The target is the bacterial CRISPR-associated endoribonuclease Cas2.

Target sequence: MRLMVFFDLPVNTKQRRKEYSRFRKSLINDGFMMLQYSVYVRLTRNHDDAQKHLRIVEANLPPAGSVRAMIVTEKQYTQMKLLCGAQMKDEHFLDTKDLLEI

Starting minibinder sequence: HNVEIILDGIRISAEELLEALKSLGLEVDEDDFLDDFKFTAKVGSGSIPGRITREEFADLLRIVVANVTDSQIQEVREYLRRVNQ

Every structure here is predicted, and every statement about binding is inferred from those predictions, with nothing measured.

Round 1 tries F39Q in the binder's second helix. All told, this variant is predicted to bind the target far more weakly than the starting design. The phenylalanine rests against the target's K25, I28 and N29, and with glutamine no reliable bound pose emerges. A smaller, polar side chain probably cannot replace the ring's nonpolar contact. The starting design remains the incumbent, the best so far.

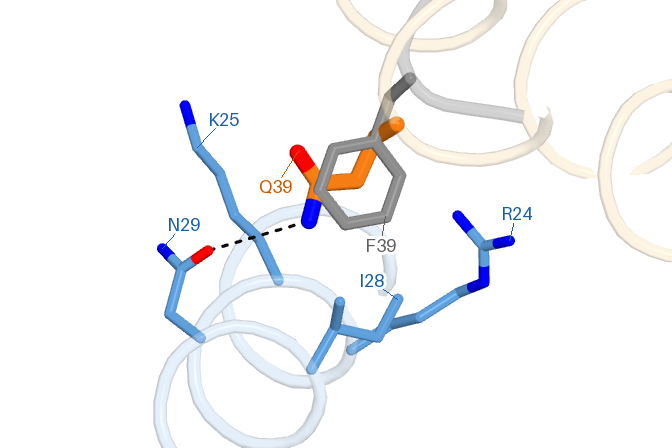
F39Q, with the old side chain in gray, the new one in orange, and target residues R24, K25, I28 and N29 in blue. Throughout, dashed lines are the polar contacts of just the one model drawn; some don't hold up in repeat predictions, and the text doesn't count them.

Round 2 makes the mutation E56K in helix 3. Compared with the incumbent, this binder shows a large loss of predicted affinity. The glutamate only grazes the target's M34, yet the lysine variant cannot be placed with confidence. So light a contact does not explain the loss, though reversing a charge may be costly against a site rich in lysine and arginine.

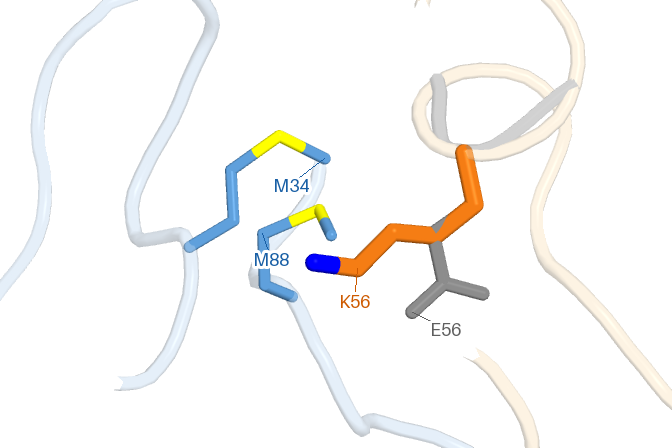
E56K laid onto the earlier design's pose, near target residues M34 and M88.

Round 3 tests D59E, also in helix 3. There is reason to expect that it makes binding stronger. The aspartate lies against the target's Y20, hydrogen bonds to it and forms a salt bridge with R24. Glutamate keeps all that, adds a hydrogen bond to Y40 and packs against R24, M34 and Y37, probably thanks to its extra carbon of reach.

The pose shifts too. Binder T40 gains a hydrogen bond to target R24 and binder E55 meets target Q36, while binder D31 stops packing against target K14 and binder R51 loses its salt bridge to target D95. D59E is carried forward.

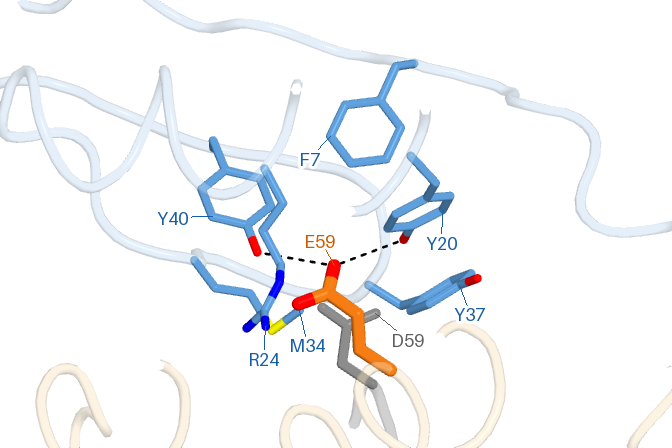
D59E among target residues F7, Y20, R24, M34, Y37 and Y40.

Round 4 brings I63L to helix 3, a mutation expected to lower affinity sharply. The isoleucine sits against the target's Y20, S21 and R24, whereas the leucine variant has no convincing pose. The two side chains are the same size but branch differently, which suggests that shape matters here.

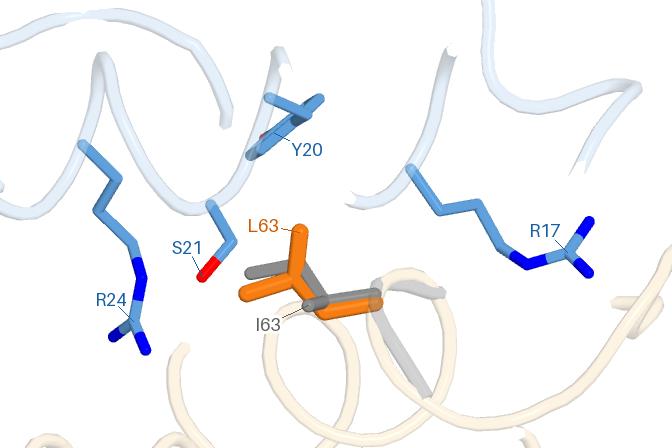
I63L overlaid on the earlier pose, with target residues R17, Y20, S21 and R24.

Round 5 puts S71E in helix 4, and the prediction amounts to a neutral change. Neither serine nor glutamate makes lasting contact with the target, which may be why the added charge matters so little. The incumbent keeps S71.

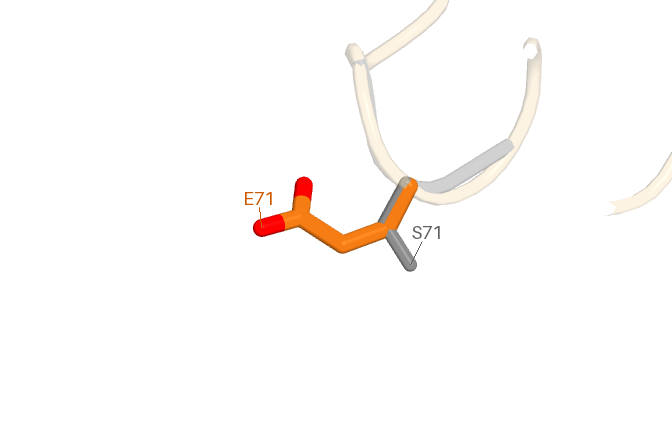
S71E, with the old binder laid onto the new pose and no target residue close enough to draw.

Round 6 tries E55I in helix 3. All told, the variant is predicted to bind more weakly. The glutamate touches the target's Q36, and isoleucine touches both Q36 and M34. The contacts alone do not account for the decline, but the position may prefer a polar or acidic group to extra nonpolar surface.

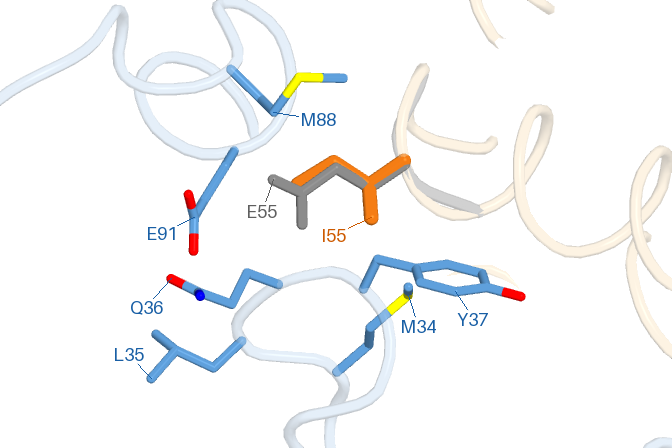
E55I, with the old binder laid onto the new pose near target residues M34, Q36 and Y37.

Round 7 tests E59L. Against the incumbent, this binder shows a loss of computed affinity. Leucine still lies against the target's Y20, R24 and Y37, but gives up the hydrogen bonds to Y20 and Y40, the salt bridge to R24 and the contact with M34. As the pose moves, binder T40 and I63 let go of target R24, and binder E55 leaves target Q36. Packing alone seems a poor substitute for the carboxylate.

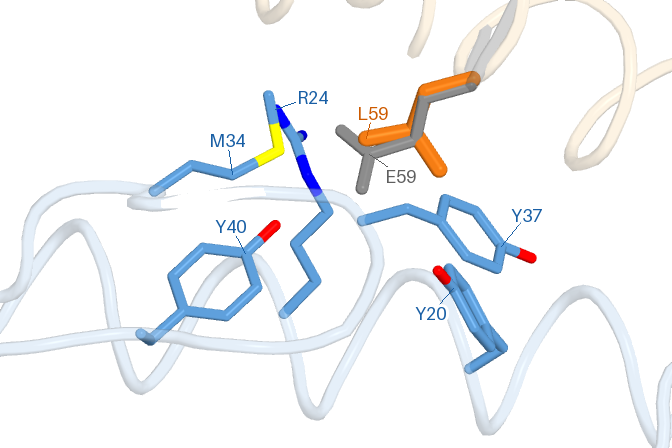
E59L, with the old binder on the new pose among target residues Y20, R24, M34, Y37 and Y40.

Round 8 introduces F39K. There is reason to expect that it makes binding much weaker. With the ring gone from the target's K25, I28 and N29, the binder has no dependable placement. Lysine might be repelled by target K25, but neutral glutamine also fares badly, so losing the ring is the likelier common cause.

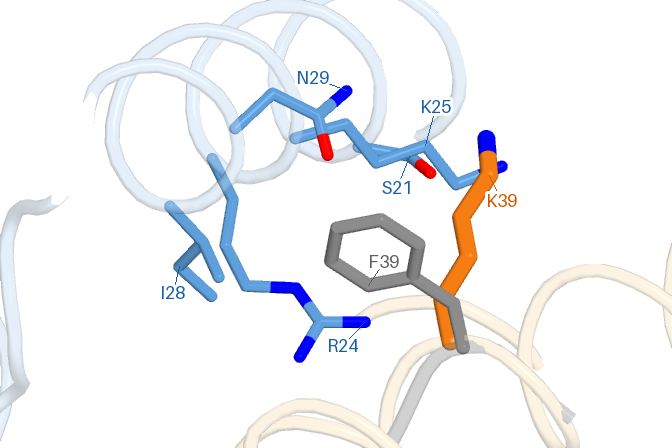
F39K laid onto the earlier pose, beside target residues K25, I28 and N29.

Round 9 makes L80I in helix 4, which is expected to leave affinity about intact. The pose shifts, but neither side chain holds a steady contact with the target. Away from the interface, a change in branching appears to be tolerated. The mutation is not kept.

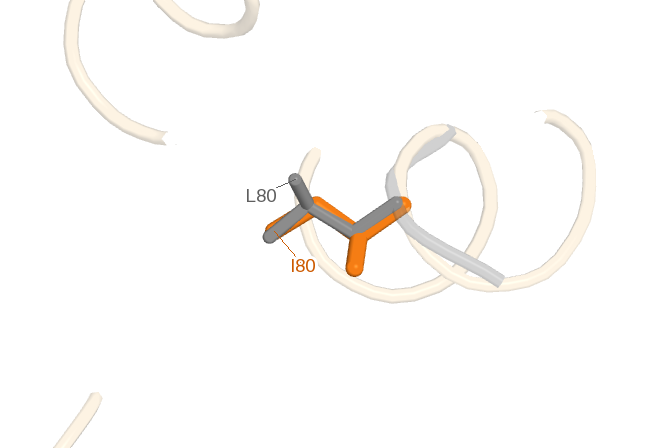
L80I, with the old binder on the new pose and no target residue within drawing range.

Round 10 tries E59R, and the predicted result is a major setback. The glutamate bonds with the target's Y20, Y40 and R24, while the arginine variant yields no trustworthy complex. A bulky positive group now replaces the salt bridge partner of target R24, plausibly turning attraction into repulsion.

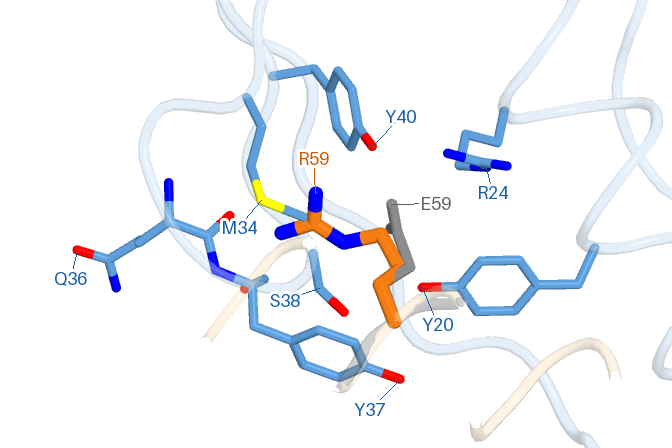
E59R overlaid on the earlier pose, with target residues including Y20, R24, Y37 and Y40.

Round 11 places A66W in a binder loop. All told, the variant is predicted to bind far more weakly. Alanine just brushes the target's R17, whereas tryptophan spreads over T13, K14 and R17, and the pose changes. Binder E56 gains contact with target M34, and binder I63 gains a backbone hydrogen bond to target R17.

In exchange, binder D29 stops packing against target K14, binder D31 loses its salt bridge to target K18, and binder T40 loses its hydrogen bond to target R24. The new contacts may come at the price of a poorer overall fit.

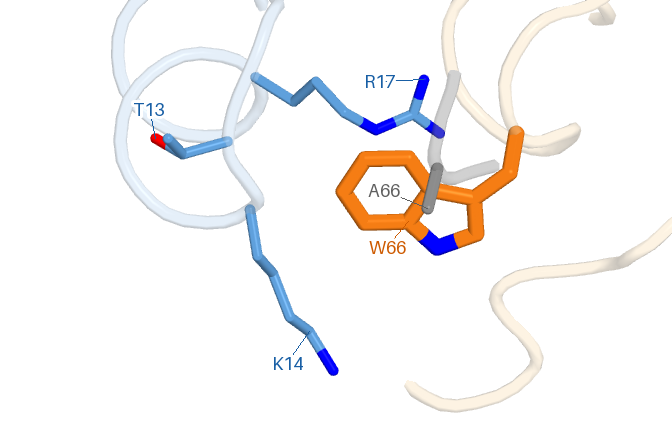
A66W next to target residues T13, K14 and R17.

Round 12 tests A66E at the same spot. Compared with the incumbent, this binder shows a steep loss of modelled affinity. Glutamate leans on the target's R17 without forming a salt bridge. Again the pose moves, breaking the links from binder D31 to target K18 and from binder T40 to target R24. Since such different side chains do similar harm, the position probably needs to stay small.

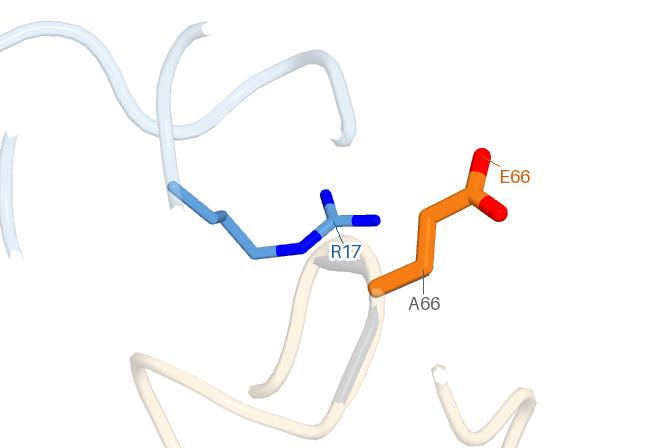
A66E, with the old binder laid onto the new pose beside target residue R17.

Round 13 shortens a side chain with E55D. There is reason to expect that it strengthens binding. Where glutamate rests on the target's Q36, aspartate packs against Y37 and hydrogen bonds to its backbone. Binder E56 also settles against target M34, although binder D31 loses its salt bridge to target K18. The shorter acid seems to fit a backbone bond that an isoleucine side chain cannot make. E55D joins D59E in the incumbent.

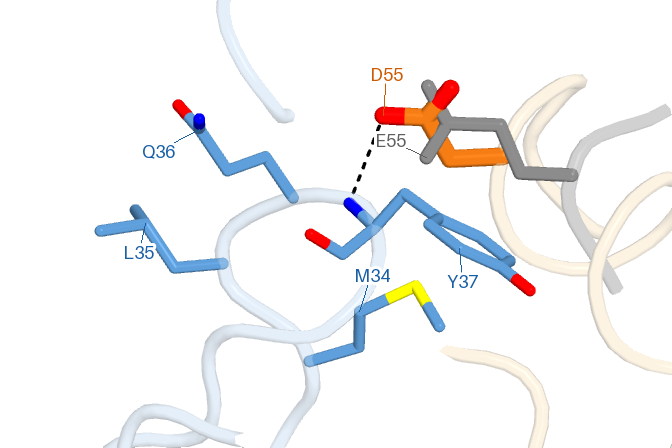
E55D alongside target residues M34, L35, Q36 and Y37.

Round 14 brings F39E, which is expected to lower affinity. In this incumbent the ring covers the target's R24, K25, I28 and N29, and glutamate retains only K25. The salt bridges from binder D32 to target K18 and from binder D36 to target K25 also disappear. Even a charge that suits the basic surroundings apparently cannot make up for the ring's broad packing.

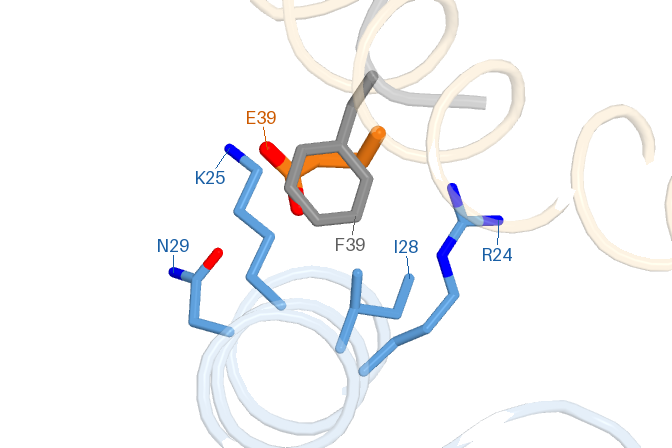
F39E facing target residues R24, K25, I28 and N29.

Round 15 tries R51Y in a binder loop, and the computed verdict is a neutral change. The arginine forms salt bridges with the target's D95 and D98 in the starting design, but by now it has no persistent contact, and tyrosine makes none either. R51 stays.

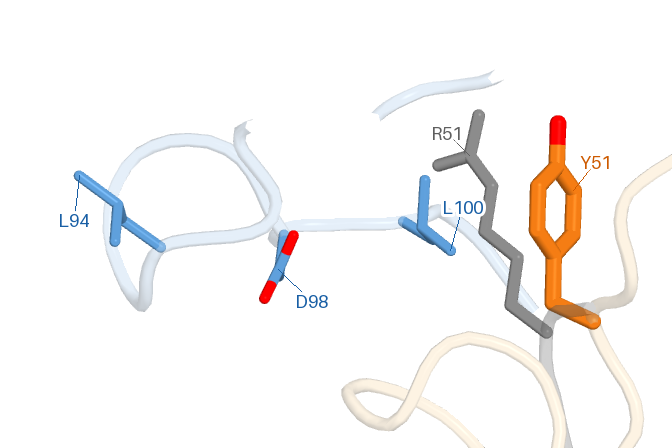
R51Y with target residues L94, D98 and L100.

Round 16 tests I63R. All told, the variant is predicted to bind much more weakly. The isoleucine nestles against the target's Y20 and S21, and arginine leaves the binder without a credible pose. A long, positive side chain probably fits badly on a surface flanked by the target's R17 and R24.

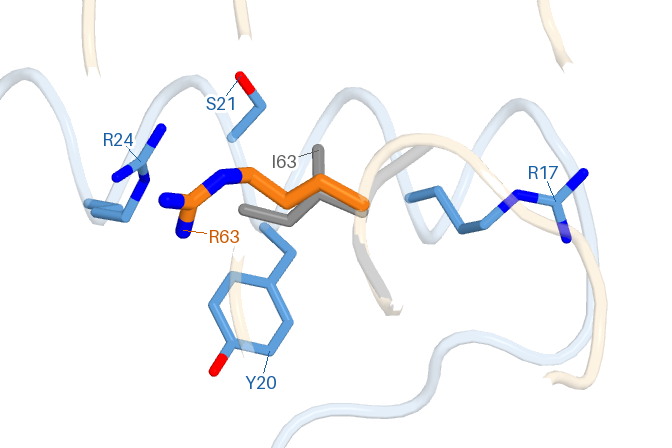
I63R laid onto the earlier pose, among target residues R17, Y20, S21 and R24.

Round 17 lengthens a loop residue with D29E. Relative to the incumbent, this binder shows a loss of predicted affinity. Glutamate preserves the aspartate's contact with the target's K14 and its salt bridge to R17, and adds packing against R17. These contacts leave the decline unexplained.

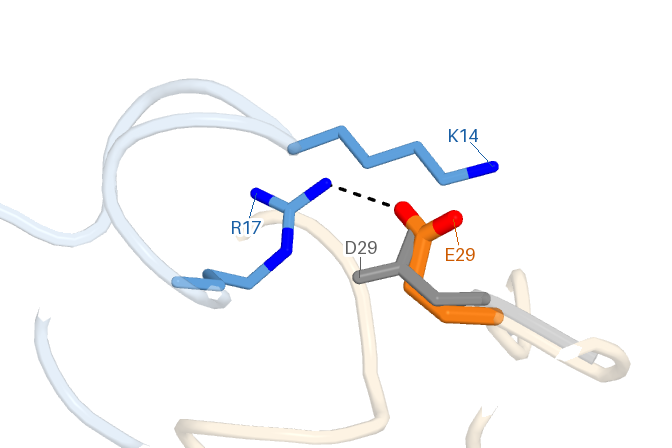
D29E near target residues K14 and R17.

Round 18 puts D32M in helix 2. There is reason to expect that it makes binding stronger. The aspartate's salt bridge with the target's K18 gives way to methionine packing against K14 and K18, and binder A58 comes into contact with target Y37. Lysine has a long hydrocarbon stem beneath its charge, and covering those stems may be worth more than the salt bridge. D32M is carried forward with E55D and D59E.

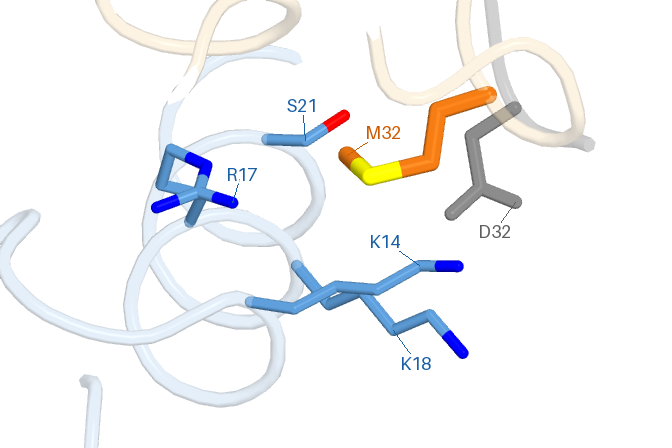
D32M beside target residues K14, R17, K18 and S21.

Round 19 retries I63L on the updated incumbent, where it is expected to lower affinity. This time leucine holds a pose and touches the same target residues as isoleucine, Y20, S21 and R24. Binder M32 gains contact with target R17, but binder A58 leaves target Y37 and binder E59 no longer packs against target Y40. The penalty is milder than in round 4, yet again points to a preference for isoleucine's shape.

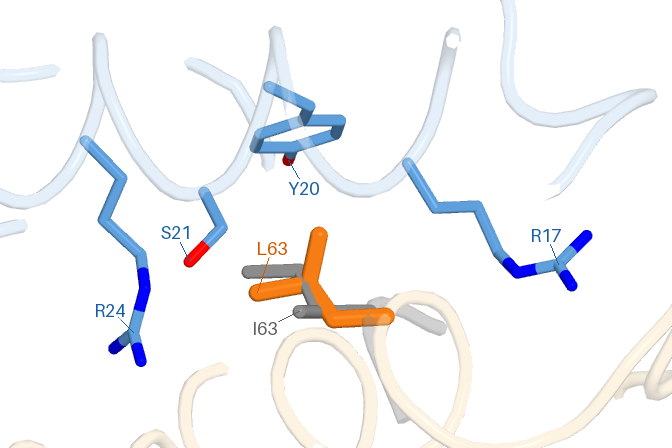
I63L with target residues R17, Y20, S21 and R24.

The best design overall is D32M/E55D/D59E, which has a confidently modelled interface and is predicted to bind far better than the start.

Its sequence: HNVEIILDGIRISAEELLEALKSLGLEVDEDMFLDDFKFTAKVGSGSIPGRITRDEFAELLRIVVANVTDSQIQEVREYLRRVNQ

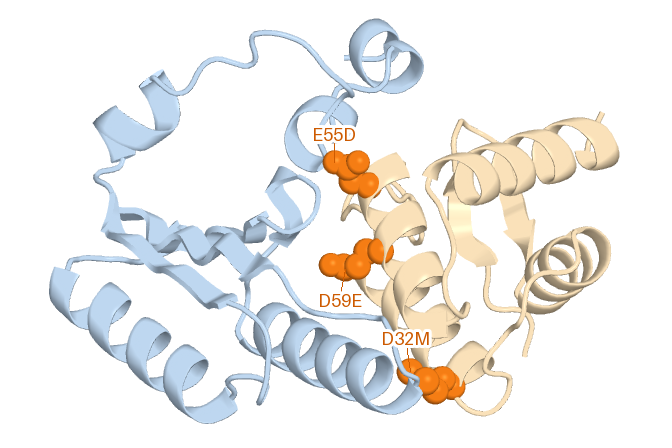
The whole final complex, with the target in pale blue, the binder in pale orange and the D32M/E55D/D59E side chains as orange spheres.

For this target, the predictions favor acidic side chains of the right length around a few nonpolar anchors. The anchors are binder F39, whose ring covers target K25, I28 and N29, and binder I63, which fits against target Y20, S21 and R24. Binder position 59 does best with glutamate, reaching target Y20, R24 and Y40, while position 55 does best with aspartate, bonding to the backbone of target Y37. Along the target's basic helix, binder D29, D31, D35 and D36 supply salt bridges, and a methionine at binder position 32 is favored over aspartate against target K14 and K18.

On the binder, the predictions disfavor polar or charged replacements for F39, leucine or arginine at 59 or 63, lysine at 56, isoleucine at 55, a longer acid at 29 and larger side chains at 66. The mutations tried at 51, 71 and 80, which lack steady contact with the target, make little predicted difference.